Nanobody variants against a Carnobacterium LysR family protein

The target is a bacterial regulatory helix-turn-helix protein of the LysR family, from Carnobacterium; the sequence shown may be one domain of it.

Target sequence: METNDMKIFIEVAHSSSVSKTATKLGYVQSNISKRIEKIETELNCKLFLRTNKGMKLLPEGELFLTYCNEILAIMTRVNASFSMNSKILKIGATQNISHHYLSSALFSETISVYTKPIPDLISFLKQSVIDLLIINREIDDDSLKENFSFNEEICWVQSKESEFKIENHPIVINRDSECPYRKATLAYIKANQMESTRLIQVDTLDVLISMLEKENVSSILPKKILKNNDKLKKVNTTTELSPIKILGYTLVTTNQVINLDQILTIE

Starting nanobody (VHH): QLQLVESGGGLVQAGGSMRLSCAASRNISKDIIGWHRQAPGKQRELVAKIYGTTTDYADSVKGRFTISRDNTKNTVYLQMNSLKVEDTAVYYCAAVNKYKLEIYWGQGTQVTVSS

Modelled complex:
Amino acid sequence: METNDMKIFIEVAHSSSVSKTATKLGYVQSNISKRIEKIETELNCKLFLRTNKGMKLLPEGELFLTYCNEILAIMTRVNASFSMNSKILKIGATQNISHHYLSSALFSETISVYTKPIPDLISFLKQSVIDLLIINREIDDDSLKENFSFNEEICWVQSKESEFKIENHPIVINRDSECPYRKATLAYIKANQMESTRLIQVDTLDVLISMLEKENVSSILPKKILKNNDKLKKVNTTTELSPIKILGYTLVTTNQVINLDQILTIE
Amino acid sequence: QLQLVESGGGLVQAGGSMRLSCAASRNISKDIIGWHRQAPGKQRELVAKIYGTTTDYADSVKGRFTISRDNTKNTVYLQMNSLKVEDTAVYYCAAVNKYKLEIYWGQGTQVTVSS
């Protein structure tokens, strides 16, 4: 059993799909299946239940996943011990958090920022590829601990020059169903009976902001975007938006003190 | 594919003034722009940054240095007044693209403050 087999197993476990794993890692599906079978044979144990909807992780698979993460974390620390970059704080964050809170951190020679989907970032934290995970959702995992949290105020945003009601023009949302701004948008639509309003889905924050600047569209964004974007304005509404909680996670085994002010006040 | 070219450095007497320029090869109005300096034997440090209308300064230069920009010329300036010998360094312009999370550096310009 090699460490690359463990990486393949982790990806199948996260995606629940041999096909998605093969595509992501650049393998043929039969190769992925053979490597999983080799692991199961070597351990004398089934790790997945194969269903018509994909690969379901069995309890023995969950245990093996824990060990894979621990072994890969040790390998990461070995590599770091022989590198001049061992004193760099490695932060993982989603695109919105990186854009709004961590962009100025790139000026620092002691901070590195990784922007990836949440499942990849959680895996990176468990493997010690990153030291700190900053996200906008709660994680229920005994191997992780919340280091800090704060509330992010959000608001409806339109082009500064526009004058229209939100319900009368399209709303732009992120395609990711787990995006909290999308969830807040859909909740607002339901609460205000706006189900007939057109939704435009986009993949990147750059496109979303560009559309807001140039078109008659609306979106929910962090209020702080208005401080430094003079082409956008807040739209006042009667329905109040609940803040989004931003959370920082580390491994429970870390004793590292995290200076939040150094990280998040660099903007 | 962003090029940054610093100019305006040179020799200046303590108490004097100097203006550095950073010319960009493209529009940088959406970027965070920083001026950095590196004195001999020291780590590079952020001196001033500008994003939108917001500016920020290192404590050692507050009240003496002013960062500004002209978006029509794709140029950022650092006005340095009341210069001290300890301001002697190579000054670098840097730009951060907030969407790609990439940083771009200029080649630097020498500033030497004589007593």

The site is mostly helical, taking in target residues S98 to F107, L205 to E213, and the region around N228. At the start, the binder's CDR3 lies against the first two stretches, CDR1 reaches both, CDR2 meets target S104 and N228, and framework residues help cover target F107. Numbering runs sequentially along each chain and follows no antibody scheme. All structures and outcomes here come from computation, with no affinity measured. Each step alters the best design so far, called the reference.

1. Q: What comes of Y to Q at position 51, in the binder's CDR2? A: A large predicted loss. Binder Y51 rests against target N228, whereas the glutamine variant cannot be placed on the target with confidence. Losing the ring's broad surface may matter, but there are no reliable new contacts to establish a cause. The starting design remains the reference.

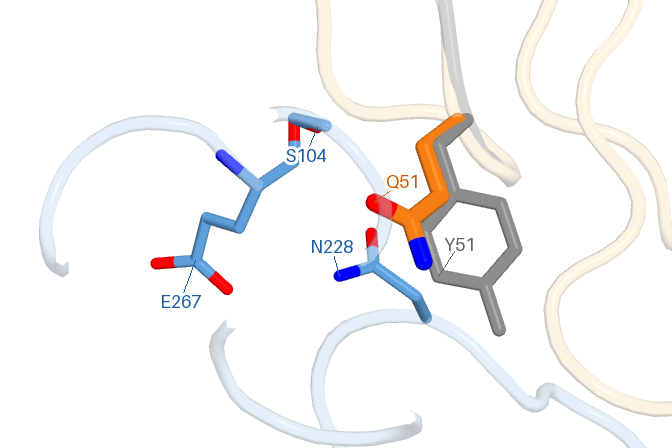
Y to Q at position 51, laid onto the earlier design's pose, with the old side chain gray, the new one orange and target S104, N228 and E267 blue. The close-ups each come from a single predicted structure, whose polar contacts are dashed; the description keeps to bonds found in a majority of the models.

2. Q: How does Y to D at position 51 fare? A: It comes out ahead in the prediction. The short, acidic D51 still lies against target N228. Nearby, binder T54 gains a hydrogen bond to the backbone of target K227, while binder K98 loses hydrogen bonds to target S103 and the backbone of target H99. Aspartate may let CDR2 settle better against this polar patch, and it is carried forward.

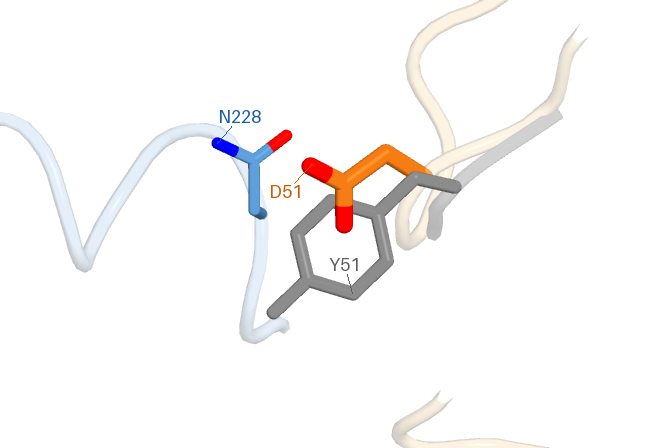
Y to D at position 51, beside target N228.

3. Q: What does Y to F at position 99, in CDR3, do? A: Predicted binding is improved. Both rings sit against target H99, L205, D206 and I209, so the inference is that this partly hydrophobic patch prefers a ring without a hydroxyl, which is costly to shield from water. Elsewhere, binder L46 picks up contact with target F107, and binder D51 hydrogen-bonds to target N228. F99 joins the reference.

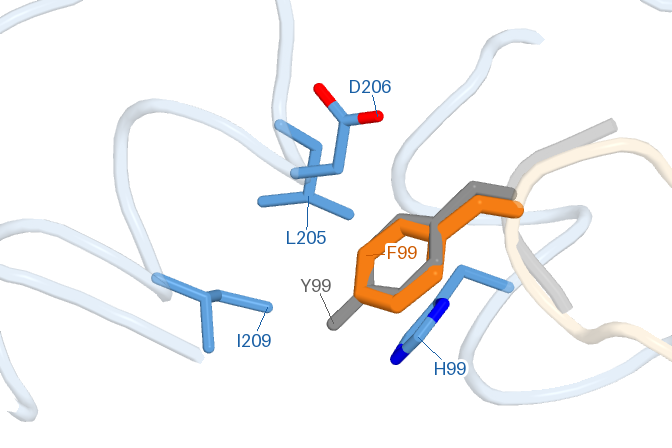
Y to F at position 99, with target H99, L205, D206 and I209.

4. Q: And F to K at position 99? A: The variant underperforms badly in silico. Where binder F99 covers target H99, L205, D206 and I209, lysine leaves the complex without a dependable arrangement. A flexible, charged chain is probably a poor substitute for a flat ring beside leucine and isoleucine. The reference keeps F99.

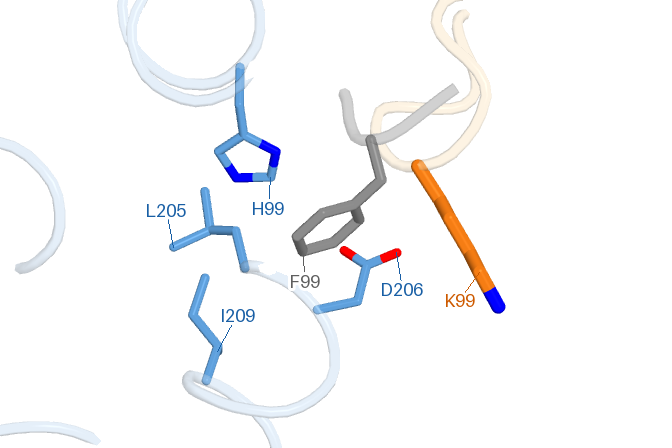
F to K at position 99, with target H99, L205, D206 and I209.

5. Q: What happens when CDR3 takes V to G at position 96, K to R at position 98 and F to Y at position 99 together? A: The modelled interface deteriorates sharply, and no trustworthy placement emerges. In the reference, binder V96 touches target S103, L106 and F107, binder K98 meets target H99 and S103, and binder F99 covers the patch around target I209. Glycine removes a hydrophobic side chain and may loosen the loop, arginine enlarges the charged tip, and tyrosine restores the hydroxyl. Their shares of the loss cannot be separated, and none is kept.

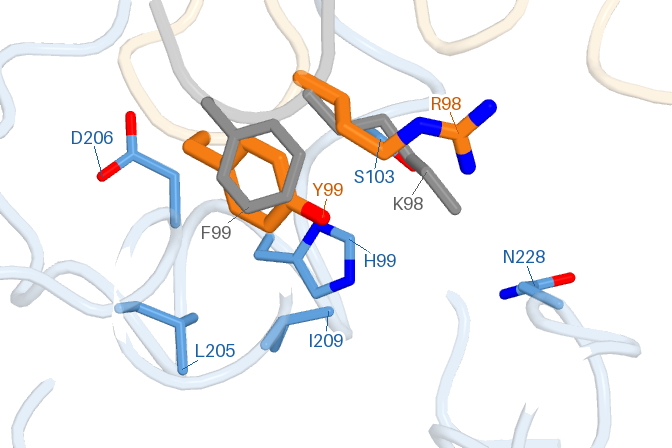
F to Y at position 99 and K to R at position 98, with target H99, S103, L205, D206, I209 and N228.

6. Q: What is the effect of K to N at position 30, in CDR1? A: Predicted binding is essentially unchanged. Binder K30 forms a salt bridge with target E213, which the shorter, neutral asparagine only grazes, and binder L46 loses its contact with target F107. The salt bridge apparently adds little, as often happens when water competes for both charges. The reference stays as it is.

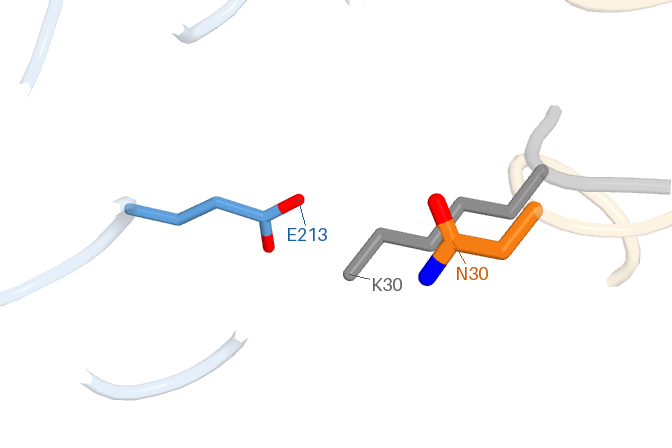
K to N at position 30, near target E213.

7. Q: How does the design respond to K to E at position 98, in CDR3? A: It falls far behind in the prediction. Binder K98 lies along target H99 and S103, with its backbone hydrogen-bonded to that histidine; the glutamate variant finds no convincing position on the target. Glutamate could in principle make the same backbone bond, so the reversed charge or shorter side chain is the likelier cause. K98 is retained.

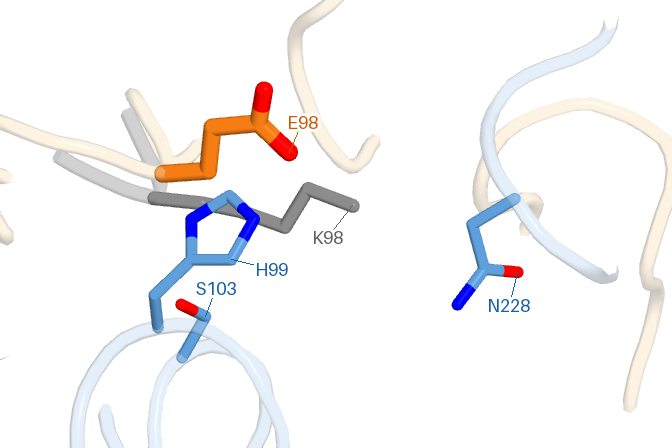
K to E at position 98, with target H99, S103 and N228.

8. Q: What follows from combining K to H at position 30 and I to L at position 32, in CDR1, with T to R at position 53, in CDR2? A: A predicted gain. Binder H30 replaces the salt bridge to target E213 with a hydrogen bond. Binder L32 meets target S103, S104 and F107, as isoleucine does, but with different branching. Where binder T53 only brushes target K227, the longer R53 rests on target D230, though it also approaches the like charge of target K160. No single change can take the credit, and all three enter the reference.

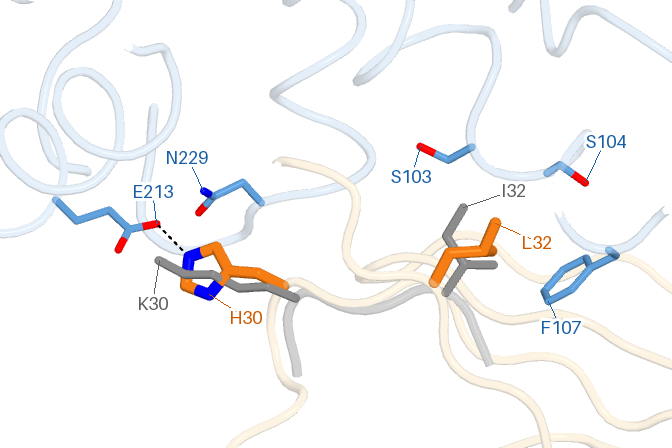
I to L at position 32 and K to H at position 30, with target S103, S104, F107, E213 and N229.

9. Q: Where does F to H at position 99 leave the design? A: Predicted binding is reduced. The binder's new histidine still touches target H99 and D206 but gives up phenylalanine's contacts with target L205 and I209. Binder K98 also loses its backbone hydrogen bond to target H99. The smaller, more polar ring seems less suited to the hydrophobic half of the patch, and F99 stays.

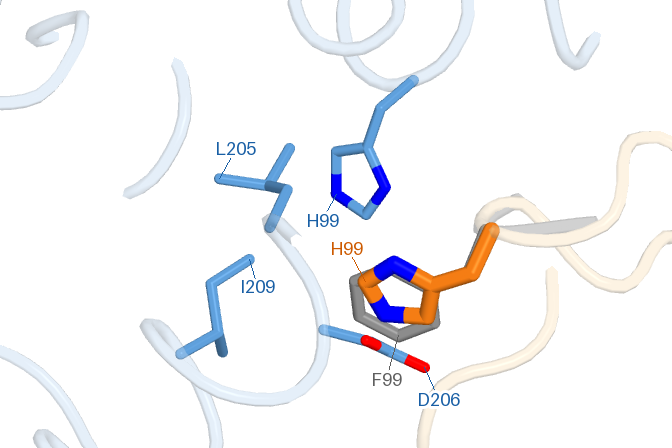
F to H at binder position 99, with target H99, L205, D206 and I209.

10. Q: What about F to T at position 99? A: It underperforms the reference in silico. Binder T99 hydrogen-bonds to target H99 and touches target D206, but lacks the ring's reach to target L205 and I209. Binder K49 also slips off target F107. A new hydrogen bond does not appear to repay the lost hydrophobic contact, and the change is dropped.

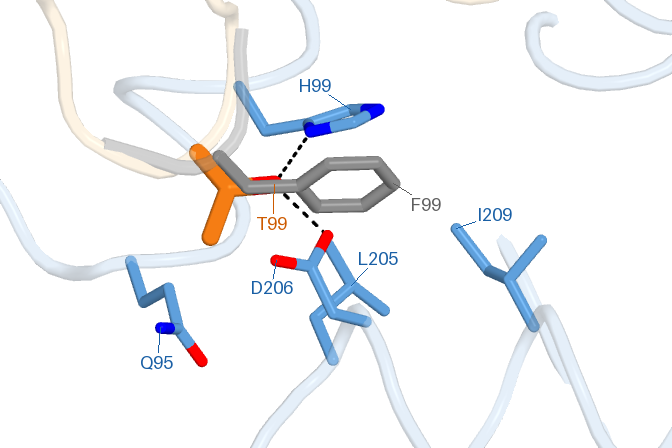
F to T at position 99, with target Q95, H99, L205, D206 and I209.

11. Q: What does R to E at position 53, in CDR2, bring? A: The prediction stays about level. Binder R53 lies against target D230 and near the positive target K160, while E53 puts a negative charge near that same aspartate. Each residue thus has a like-charged neighbour, which may be why reversing the charge matters so little. R53 remains in the reference.

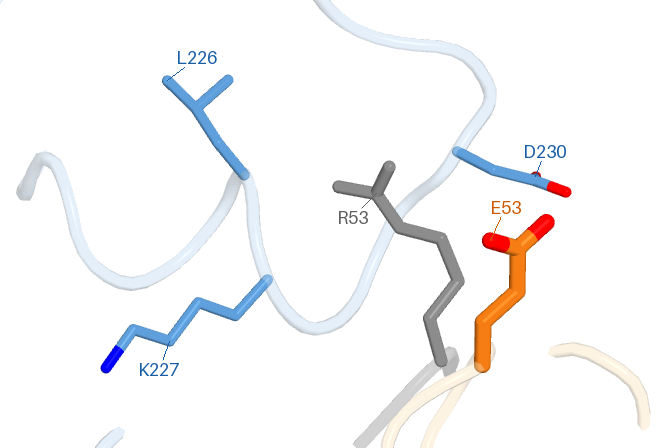
R to E at position 53, with target L226, K227 and D230.

12. Q: How does R to Y at position 53 compare? A: It comes out roughly even in silico. Binder Y53 keeps the contact with target D230, adds one with target K227 and hydrogen-bonds to the backbone of target L226, without placing a charge near target K160. The backbone of binder D51 also gains a hydrogen bond to target N228. These extra contacts leave the lack of a gain unexplained, and the reference is unaltered.

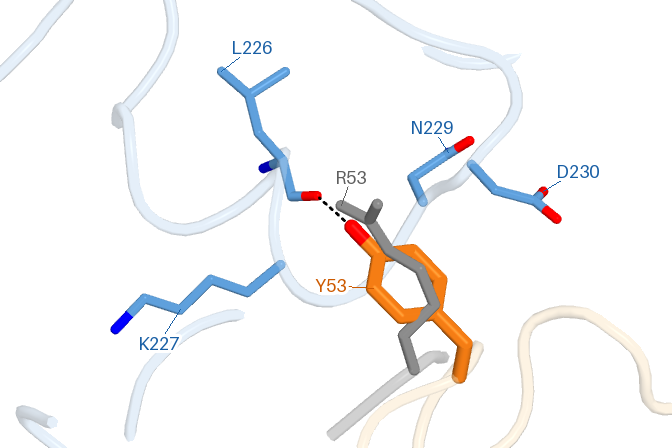
R to Y at position 53, with target L226, K227, N229 and D230.

13. Q: What results from F to R at position 99, in CDR3? A: Predicted binding is greatly reduced. Binder R99 forms salt bridges with target D206 and E213 and still touches target I209, but loses the ring's contacts with target H99 and L205. Binder H30 gives up its hydrogen bond to target E213 and meets target K231, while binder K49 leaves target F107. Arginine may compete with H30 for the glutamate, and its charge pairs seem unable to replace the aromatic fit. F99 is kept.

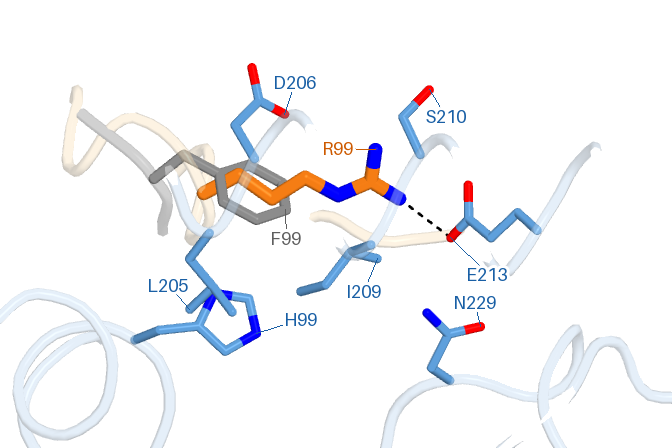
F to R at position 99, with target H99, L205, D206, I209, S210, E213 and N229.

14. Q: How does D to L at position 51, in CDR2, turn out? A: It comes out behind in the prediction. Both side chains lie against target N228, and binder K98 even gains a hydrogen bond to the backbone of target H99, so the contacts do not account for the loss. Aspartate may suit these surroundings better, though glutamine's result in step 1 suggests polarity alone is not enough. The reference retains D51.

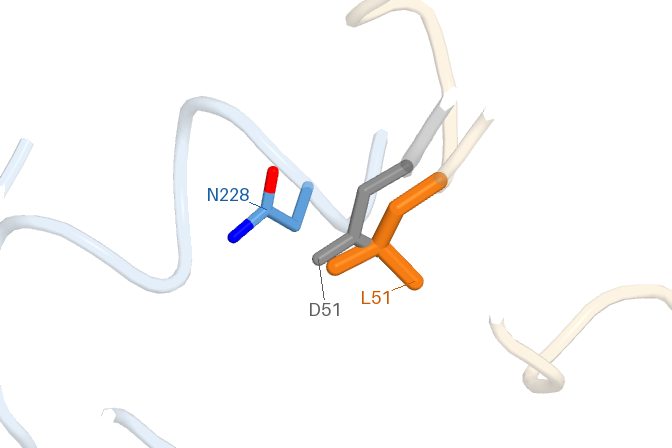
D to L at position 51, beside target N228.

15. Q: What happens with I to M at position 33, in CDR1? A: There is no appreciable predicted gain or loss. Isoleucine and methionine alike make only glancing contact with target F107, so this exchange of hydrophobic side chains probably alters little that the target meets. The binder keeps I33.

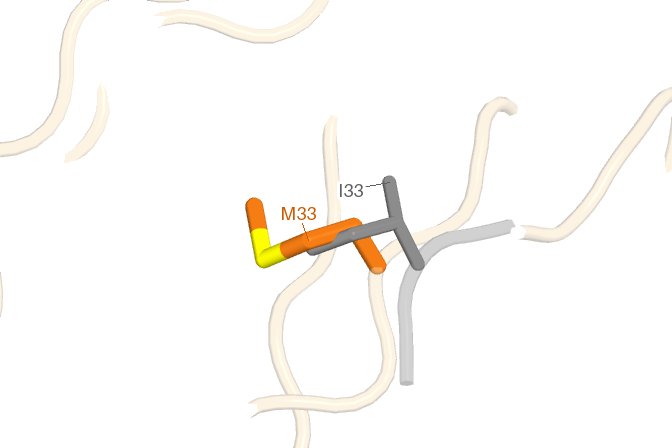
I to M at position 33, with no target residue close enough to be drawn.

16. Q: And T to Q at position 54, in CDR2? A: Predicted binding is much the same. In the current reference, binder T54 only skims target K227 and N228. The longer Q54 lies against that lysine, and the backbone of binder D51 gains a hydrogen bond to target N228. The cost of ordering a flexible side chain may offset these additions. T54 stays.

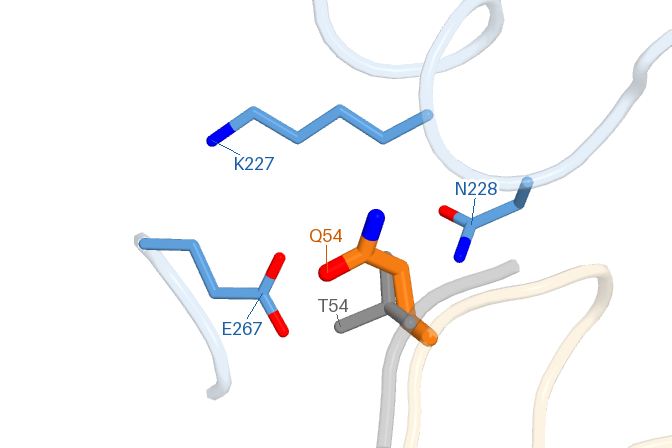
T to Q at position 54, with target K227, N228 and E267.

17. Q: What is the joint effect of H to N at position 30, D to Y at position 51 and V to L at position 96, one in each CDR? A: The modelled interface deteriorates severely. Binder N30 makes no lasting contact where H30 hydrogen-bonds to target E213. Binder Y51 touches target N228, as aspartate does. Binder L96 keeps valine's contacts with target S103 and F107 but loses target L106, perhaps because its shape fits the helix less well. Step 2 favours aspartate over tyrosine, but this loss cannot be pinned on one change. None is carried forward.

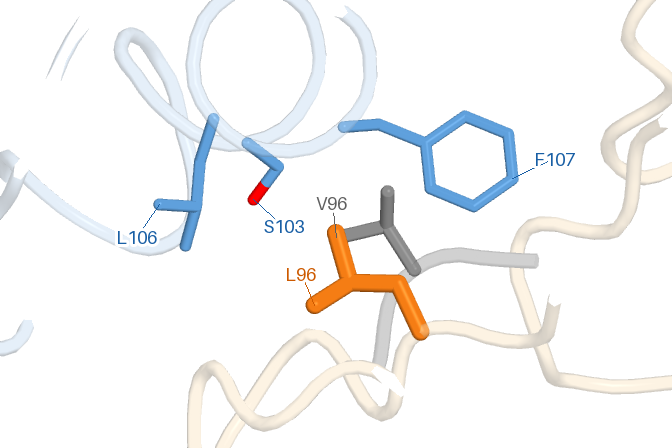
V to L at position 96, with target S103, L106 and F107.

The best design overall is the reference set in step 8, which far outperforms the start in silico. It differs from the start at binder H30, L32, D51, R53 and F99, and its interface is predicted with confidence.

Final sequence: QLQLVESGGGLVQAGGSMRLSCAASRNISHDLIGWHRQAPGKQRELVAKIDGRTTDYADSVKGRFTISRDNTKNTVYLQMNSLKVEDTAVYYCAAVNKFKLEIYWGQGTQVTVSS

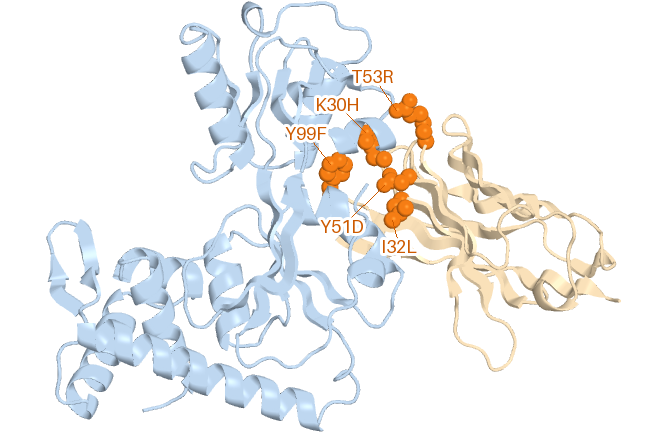
The whole final complex, with the target pale blue, the binder pale orange and the side chains that differ from the start as orange spheres.

What does this target want from a binder? The predictions favour hydrophobic cover over two helical patches. At the patch formed by target H99, L205, D206 and I209, phenylalanine is the best residue tried at binder position 99. Tyrosine, histidine and threonine trail it, and lysine and arginine fall far behind. At the other patch, target F107 is surrounded by binder L32, H36, L46, K49, A94, V96 and I103, with binder L101 nearby on target S98 and L106. Most of these are untested individually, and valine at position 96 is the cautious choice, since both replacements occur only within combinations that bring large predicted losses.

Among the binder's polar positions, the predictions favour lysine at 98, against target H99 and S103, and aspartate at 51, against target N228. Binder H30, L32 and R53 are supported as a group, while the single changes tried at positions 30, 33, 53 and 54 make little difference. The choices to avoid, on these predictions, are glutamate at 98, glutamine or leucine at 51, and any trade of the phenyl ring at 99 for a polar or positively charged side chain, even one that offers a hydrogen bond or salt bridge.